# Mutating a nanobody against a Rieske iron-sulfur domain

A loop phenylalanine lay amid the modelled binding site, which also took in hydrophobic strand residues, exposed backbone and several acidic side chains. The target was a Rieske (2Fe-2S) iron-sulfur domain protein from Planctomycetota, and the binder was a 120-residue nanobody.

Target sequence: MSSPNSSERTNPESPLGCGDDAVGPNGAPWRTVARVGEIAPATGKGFVVEGRLVAVFFDGSAHYAIDDFCPHQGAELHDGLVFDQSVTCRHHGWRFCLKTGRWIDGRRDGVEAYPVRVVGDEIQVAVPSS

Starting nanobody sequence: EVQLLESGGGEVQPGGSLRLSCAASGFTLSNWPMSWYRQAPGKQREWVSVIMSSGTILYAESVKGRFTISRDNAKNTLYLQMSSLRAEDTAVYYCAKIFLDGRGKQAYYWGQGTLVTVKP

No affinity experiment supports what follows; structures and outcomes alike were computed predictions. Numbering runs sequentially along each chain and follows no antibody scheme.

In the starting model, the phenylalanine, target F69, met binder P33 from CDR1 and I98, L100 and Q106 from CDR3, while CDR2 reached target E76. Each mutant was compared with the parent sequence, meaning the best design up to that point. All mutations were in the binder, and target residues are always marked as such.

## 1. F99Y

F99Y probably made no difference to predicted binding. This CDR3 phenylalanine only grazed target F69, and tyrosine did the same. The added hydroxyl found no steady partner on the target, which may explain why the two rings were interchangeable. The parent sequence stayed as it was.

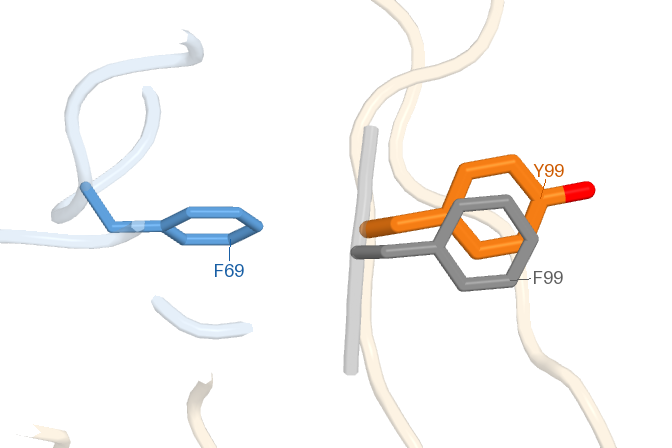
F99Y beside target F69, with the old side chain in gray, the new one in orange and the target in blue. Dashes in these pictures mark polar contacts in a single prediction; the discussion ignores those that don't recur across predictions.

## 2. L100Q

The L100Q mutant, built from the parent sequence, was the stronger predicted binder. In CDR3, leucine had rested against target F69, P71 and V111. Glutamine kept target F69 and P71, gave up the valine and hydrogen-bonded to the backbone of target G110. Its methylene groups can lie against nonpolar rings while its amide reaches a backbone partner, a plausible reason for the gain.

Elsewhere, W32 gained contact with target Q73 and P33 with target G74, and S53 traded a hydrogen bond to the target G74 backbone for one to target E76. L100Q was carried forward.

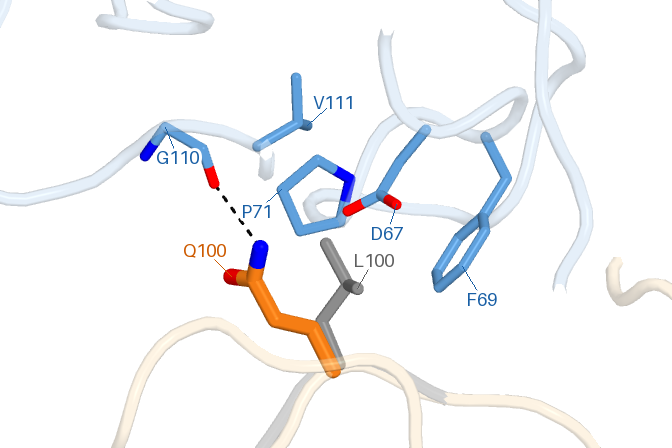
L100Q with target D67, F69, P71, G110 and V111.

## 3. K105H

K105H against the parent sequence was a tie in computed binding. The CDR3 lysine had formed a salt bridge with target E112, and histidine replaced it with a hydrogen bond to the same residue. Framework Y37 also settled against target G51. A polar partner for the glutamate seemed to serve as well as a fully charged one. K105 was retained.

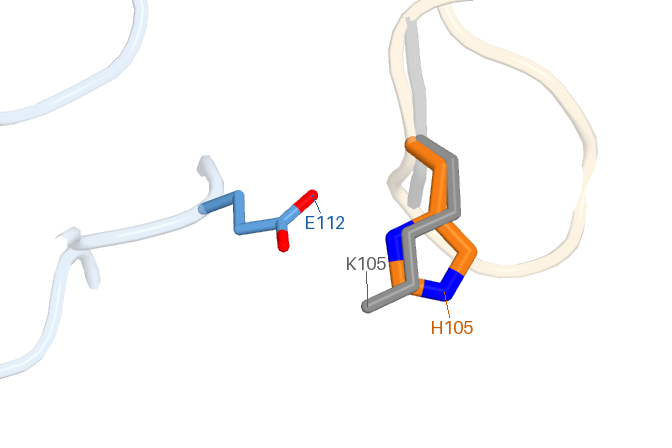
K105H next to target E112.

## 4. S53R

The likely effect of S53R was that modelled binding became neither stronger nor weaker. The CDR2 serine had hydrogen-bonded to target E76. Arginine held that glutamate through its own backbone, lay along target G74 and A75, and hydrogen-bonded to the backbone of target Q73. The broader contact may only have repaid the cost of ordering a long, flexible side chain. Serine stayed.

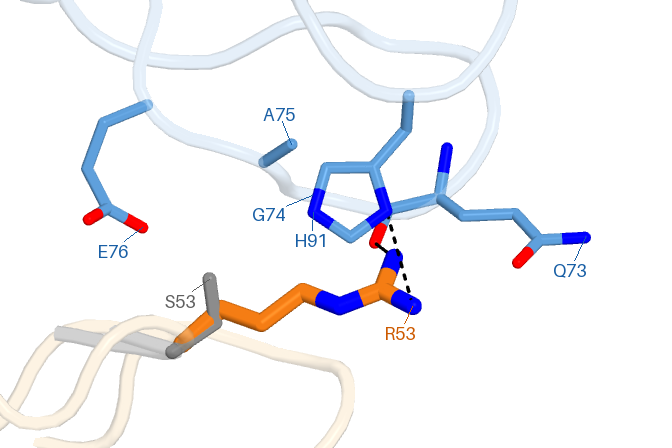
S53R with target Q73, G74, A75, E76 and H91.

## 5. Y108G

Y108G probably left predicted binding unchanged. The tyrosine, late in CDR3, had made a hydrogen bond to the backbone of target G51, whereas glycine made no lasting contact with the target. That bond therefore appeared dispensable, at least with glycine in its place. The mutation was not kept.

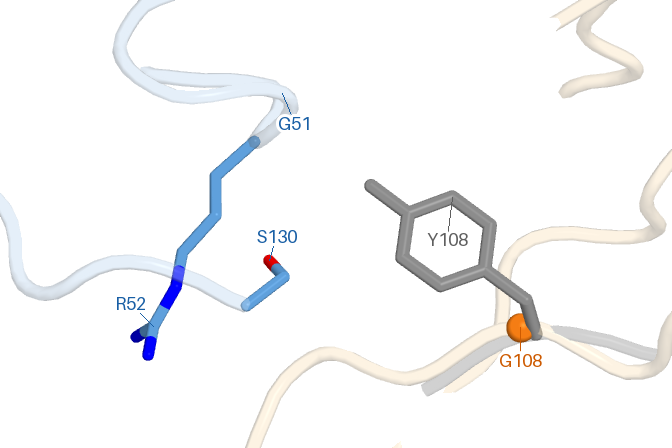
Y108G near target G51, R52 and S130.

## 6. I57L

Made from the parent sequence, the I57L mutant was predicted to bind more strongly. Neither isoleucine nor leucine at this CDR2 position touched the target consistently. Elsewhere, P33 lost contact with target F69 and G74, and M52 with target L53. The contacts did not explain the improvement, although an indirect effect on the shape of CDR2 was possible. I57L joined L100Q in the parent sequence.

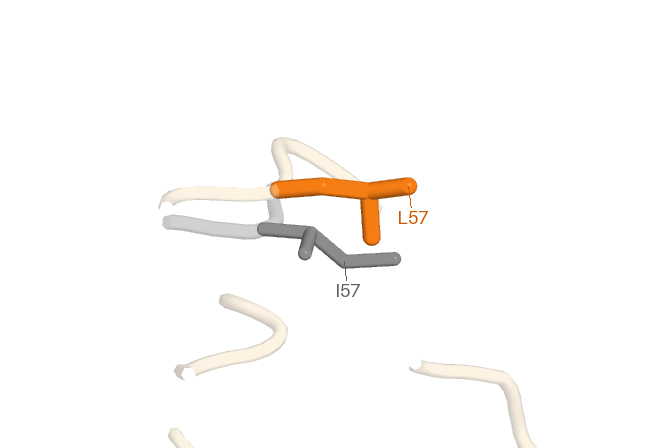
I57L, with no target residue close enough to be drawn.

## 7. K105G/Q106P

K105G/Q106P against the parent sequence gave a large predicted advantage to the parent. In CDR3, K105 had paired with target E112. Q106 had nestled among target R52, L53, D67 and F69, hydrogen-bonding to the leucine's backbone and to the aspartate.

The mutant could not be placed reliably on the target. Glycine removed a charge, and proline removed the side-chain amide while constraining the loop, but their separate costs could not be told apart. Both mutations were discarded.

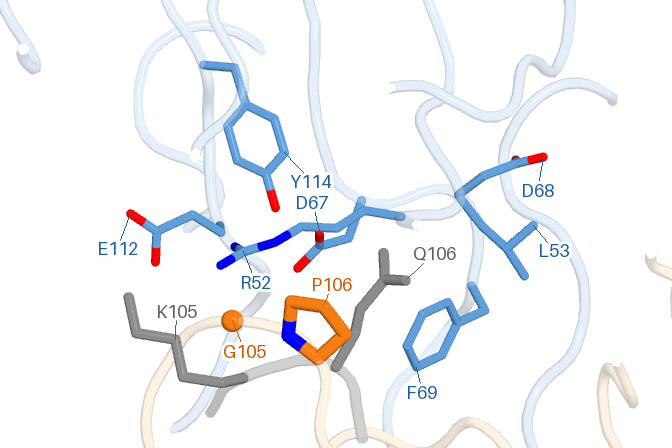
K105G/Q106P with target R52, L53, D67, F69 and E112.

## 8. Q106R

The expected effect of Q106R was much weaker binding. Arginine kept contact with target R52 and F69 and the hydrogen bond to the target L53 backbone. It also formed a salt bridge with target D67 and bonded through its own backbone to target E112.

However, glutamine's close fit against target L53 and D67 disappeared. Despite some new contacts elsewhere, W32 left target F69, Q100 lost its bond to target G110, and the S53 backbone lost its bond to target E76. The longer side chain may have displaced the surrounding interface at a cost that charge pairing could not cover. Q106 stayed.

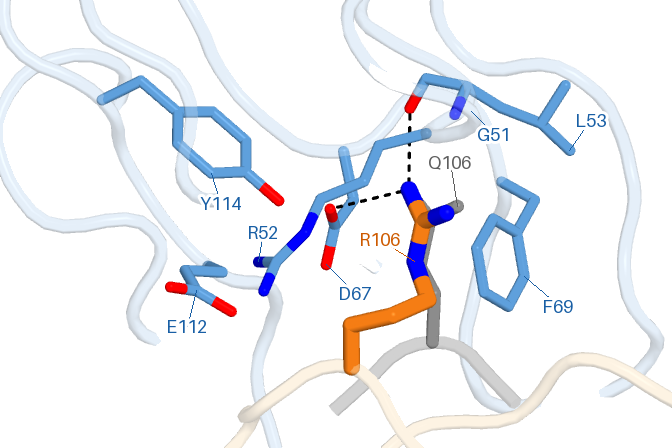
Q106R among target R52, L53, D67, F69 and E112.

## 9. I98P/F99Y

I98P/F99Y probably improved binding, as modelled. At the start of CDR3, proline sat against target L53 and F69 just as isoleucine had, and residue 99 still only brushed target F69. P33 gained contact with target F69 and E76, while Q100 moved off target F69.

Proline may have steadied the loop while preserving a nonpolar contact. F99Y alone had been neutral in an earlier parent, which pointed toward I98P, but proline was never introduced alone and a joint effect remained possible. Both mutations were carried forward.

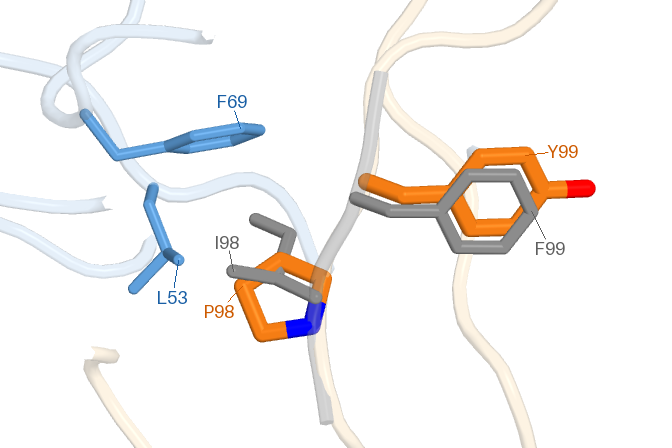
I98P/F99Y beside target L53 and F69.

## 10. N31T/W32A

The N31T/W32A mutant, built from the new parent sequence, was the weaker predicted binder. In CDR1, residue 31 skimmed target Q73, G74 and A75 as either asparagine or threonine. W32 had covered target F69, Q73 and G74, whereas alanine scarcely reached the glycine, and P33 also lost target F69. Removing the broad indole surface seemed the likelier cause, though neither mutation was isolated. The pair was dropped.

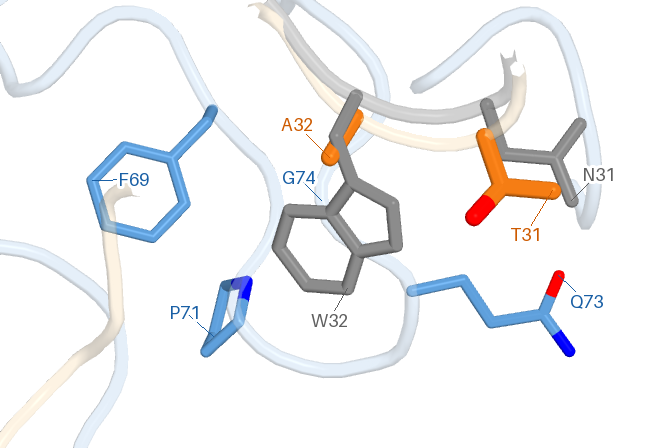
N31T/W32A with target F69, P71, Q73 and G74.

## 11. S54W/Q106I

Between S54W/Q106I and the parent sequence, computed binding heavily favored the parent. S54 in CDR2 had made only glancing contact with target E76, D79 and R90, while Q106 had hydrogen-bonded to target D67 and the target L53 backbone. No trustworthy bound arrangement emerged for the mutant. An isoleucine side chain cannot form hydrogen bonds, and the result matched the other losses of Q106, but the bulky tryptophan could also have contributed. Neither mutation was kept.

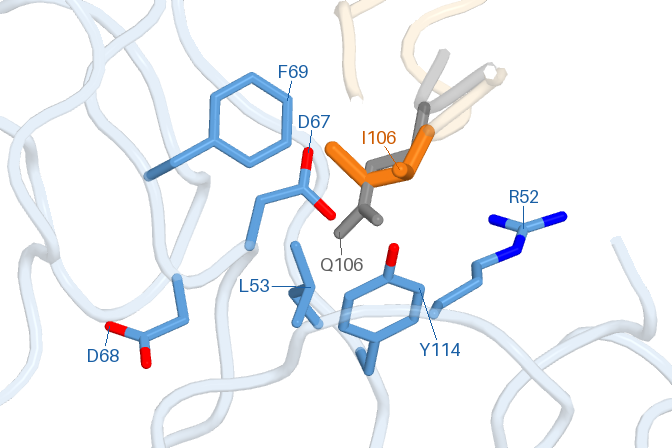
Q106I, with the mutant laid onto the parent's pose, among target R52, L53, D67, D68, F69 and Y114.

## 12. Q100R

The likely effect of Q100R was weaker predicted binding. Arginine preserved glutamine's contact with target P71 and its hydrogen bond to the target G110 backbone. It added contact with target F69 and V111 and a salt bridge with target D67.

These gains did not account for the outcome. One possibility was that stripping water from the charged group cost more than the salt bridge returned, especially at an aspartate already partnered by Q106. Glutamine was retained.

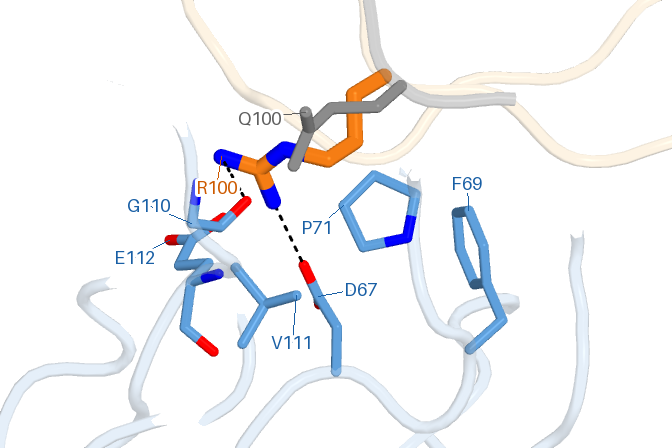
Q100R with target D67, F69, P71, G110, V111 and E112.

## 13. P98I/Q100L

P98I/Q100L was predicted to impair binding severely. Both CDR3 positions returned to their starting residues. Isoleucine met target L53 and F69 as proline had, and leucine lay against target F69, P71 and V111 without the hydrogen bond to target G110. The result agreed with mutants 2 and 9 and suggested that extra nonpolar contact was no substitute, although the loss could not be divided between the mutations. P98 and Q100 stayed.

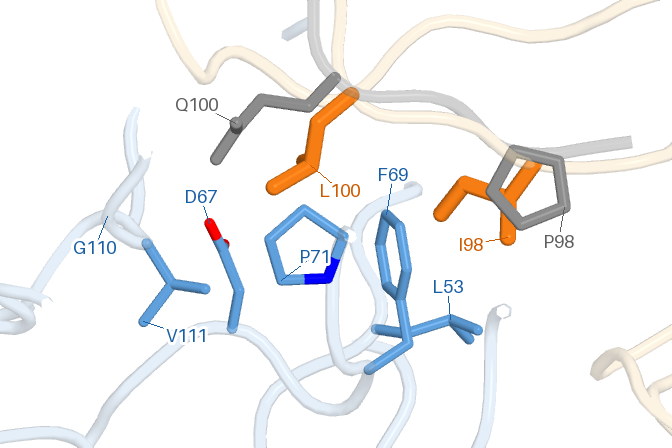
P98I/Q100L with target L53, F69, P71, G110 and V111.

## 14. V50D

Built from the parent sequence, the V50D mutant was by far the weaker binder in the prediction. The CDR2 valine had only lightly touched target V48 and L53, yet with aspartate the complex could not be modelled with confidence. A carboxylate facing these hydrophobic strand residues would probably lose its water without gaining a partner, and it might also disturb the nanobody itself. V50 was kept.

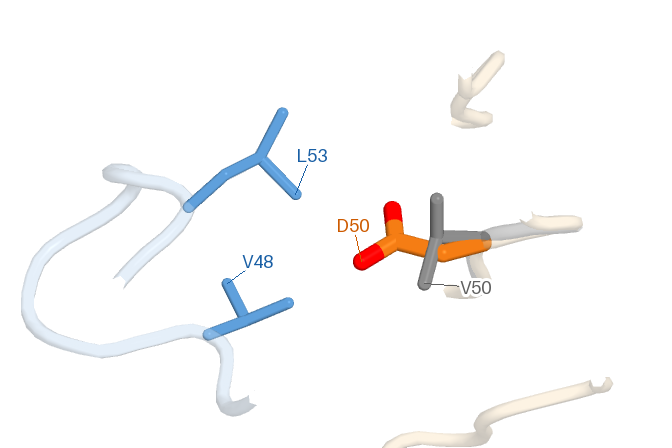
V50D, with the mutant laid onto the parent's pose, beside target V48 and L53.

## 15. Y108I

Y108I against the parent sequence left the predicted advantage with the parent. Isoleucine lost tyrosine's hydrogen bond to the target G51 backbone and made no persistent contact of its own. Glycine had lost the same bond without penalty in mutant 5, so that loss alone was an insufficient explanation. A β-branched side chain may have suited this part of CDR3 poorly, or the intervening mutations may have changed its tolerance. Tyrosine remained.

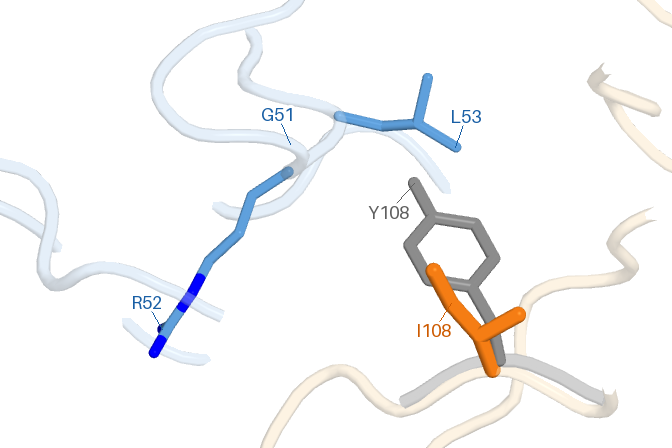
Y108I near target G51, R52 and L53.

## 16. Q100P

The expected effect of Q100P was a large drop in binding. Proline touched target F69 and P71 but made no hydrogen bond to target G110. P33 also drew away from target F69, and K105 fitted less closely against target E112. As with leucine, the missing bond probably mattered, and proline may additionally have strained CDR3 at this position. The mutation was discarded.

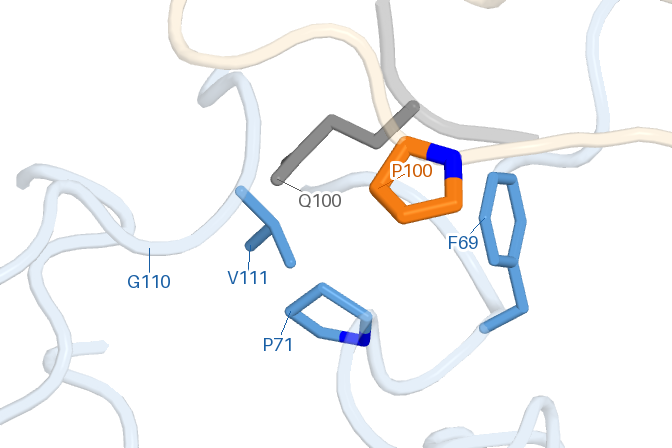
Q100P with target F69, P71, G110 and V111.

## 17. N31I

N31I probably made no difference to computed binding. Like asparagine, isoleucine stayed at the fringe of target Q73, G74 and A75. This tolerance in CDR1 supported the inference that W32A had caused the loss in mutant 10, though threonine itself was never tested alone. The parent sequence was unchanged.

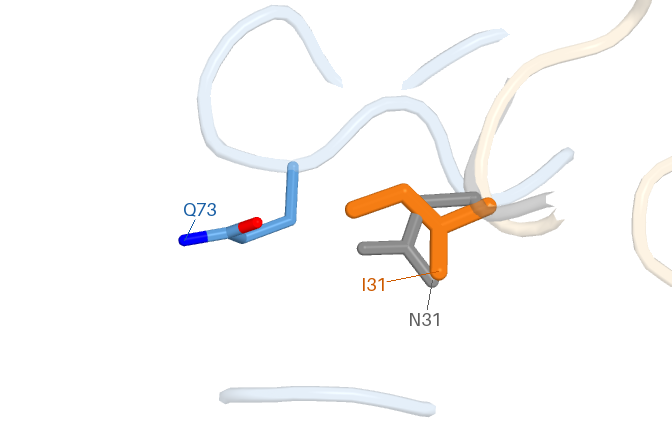
N31I beside target Q73.

## The resulting design and what the target favors

The best design was mutant 9, which carried I57L/I98P/F99Y/L100Q relative to the start. It was predicted to bind far better than the starting nanobody, and its interface was modelled with confidence.

Final nanobody sequence: EVQLLESGGGEVQPGGSLRLSCAASGFTLSNWPMSWYRQAPGKQREWVSVIMSSGTLLYAESVKGRFTISRDNAKNTLYLQMSSLRAEDTAVYYCAKPYQDGRGKQAYYWGQGTLVTVKP

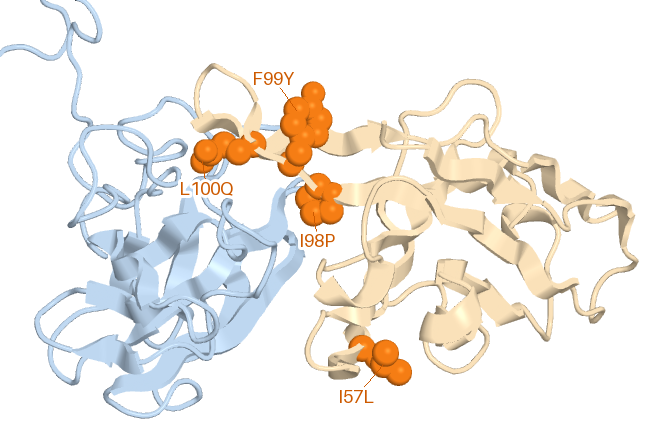
The whole final complex, with the target in pale blue, the binder in pale orange and the side chains that differ from the start as orange spheres.

The predictions favored a nonpolar cover over target F69 and L53, flanked by neutral hydrogen-bonding side chains. The cover came from a large aromatic residue at binder position 32 and compact prolines at 33 and 98, the latter adopted together with Y99. Glutamine was the preferred residue at 106, where it engaged target D67 and the target L53 backbone, and at 100, where it reached the target G110 backbone.

Around this core, M52 and S53 met target E76, with the serine also bonding to target R90, and framework Y37 and W47 met target G51 and V48, respectively. Either lysine or histidine at 105 served as a partner for target E112. Leucine was favored over isoleucine at 57 for reasons the contacts did not reveal, while positions 31, 53 and 99 tolerated the single mutations tried.

The predictions argued against replacing Q106, putting leucine or proline at 100, placing aspartate at 50 or isoleucine at 108, and probably against shrinking W32. They also disfavored reaching for target D67 with arginine: from both 100 and 106 the salt bridge formed, yet neutral glutamine gave the stronger predicted binder.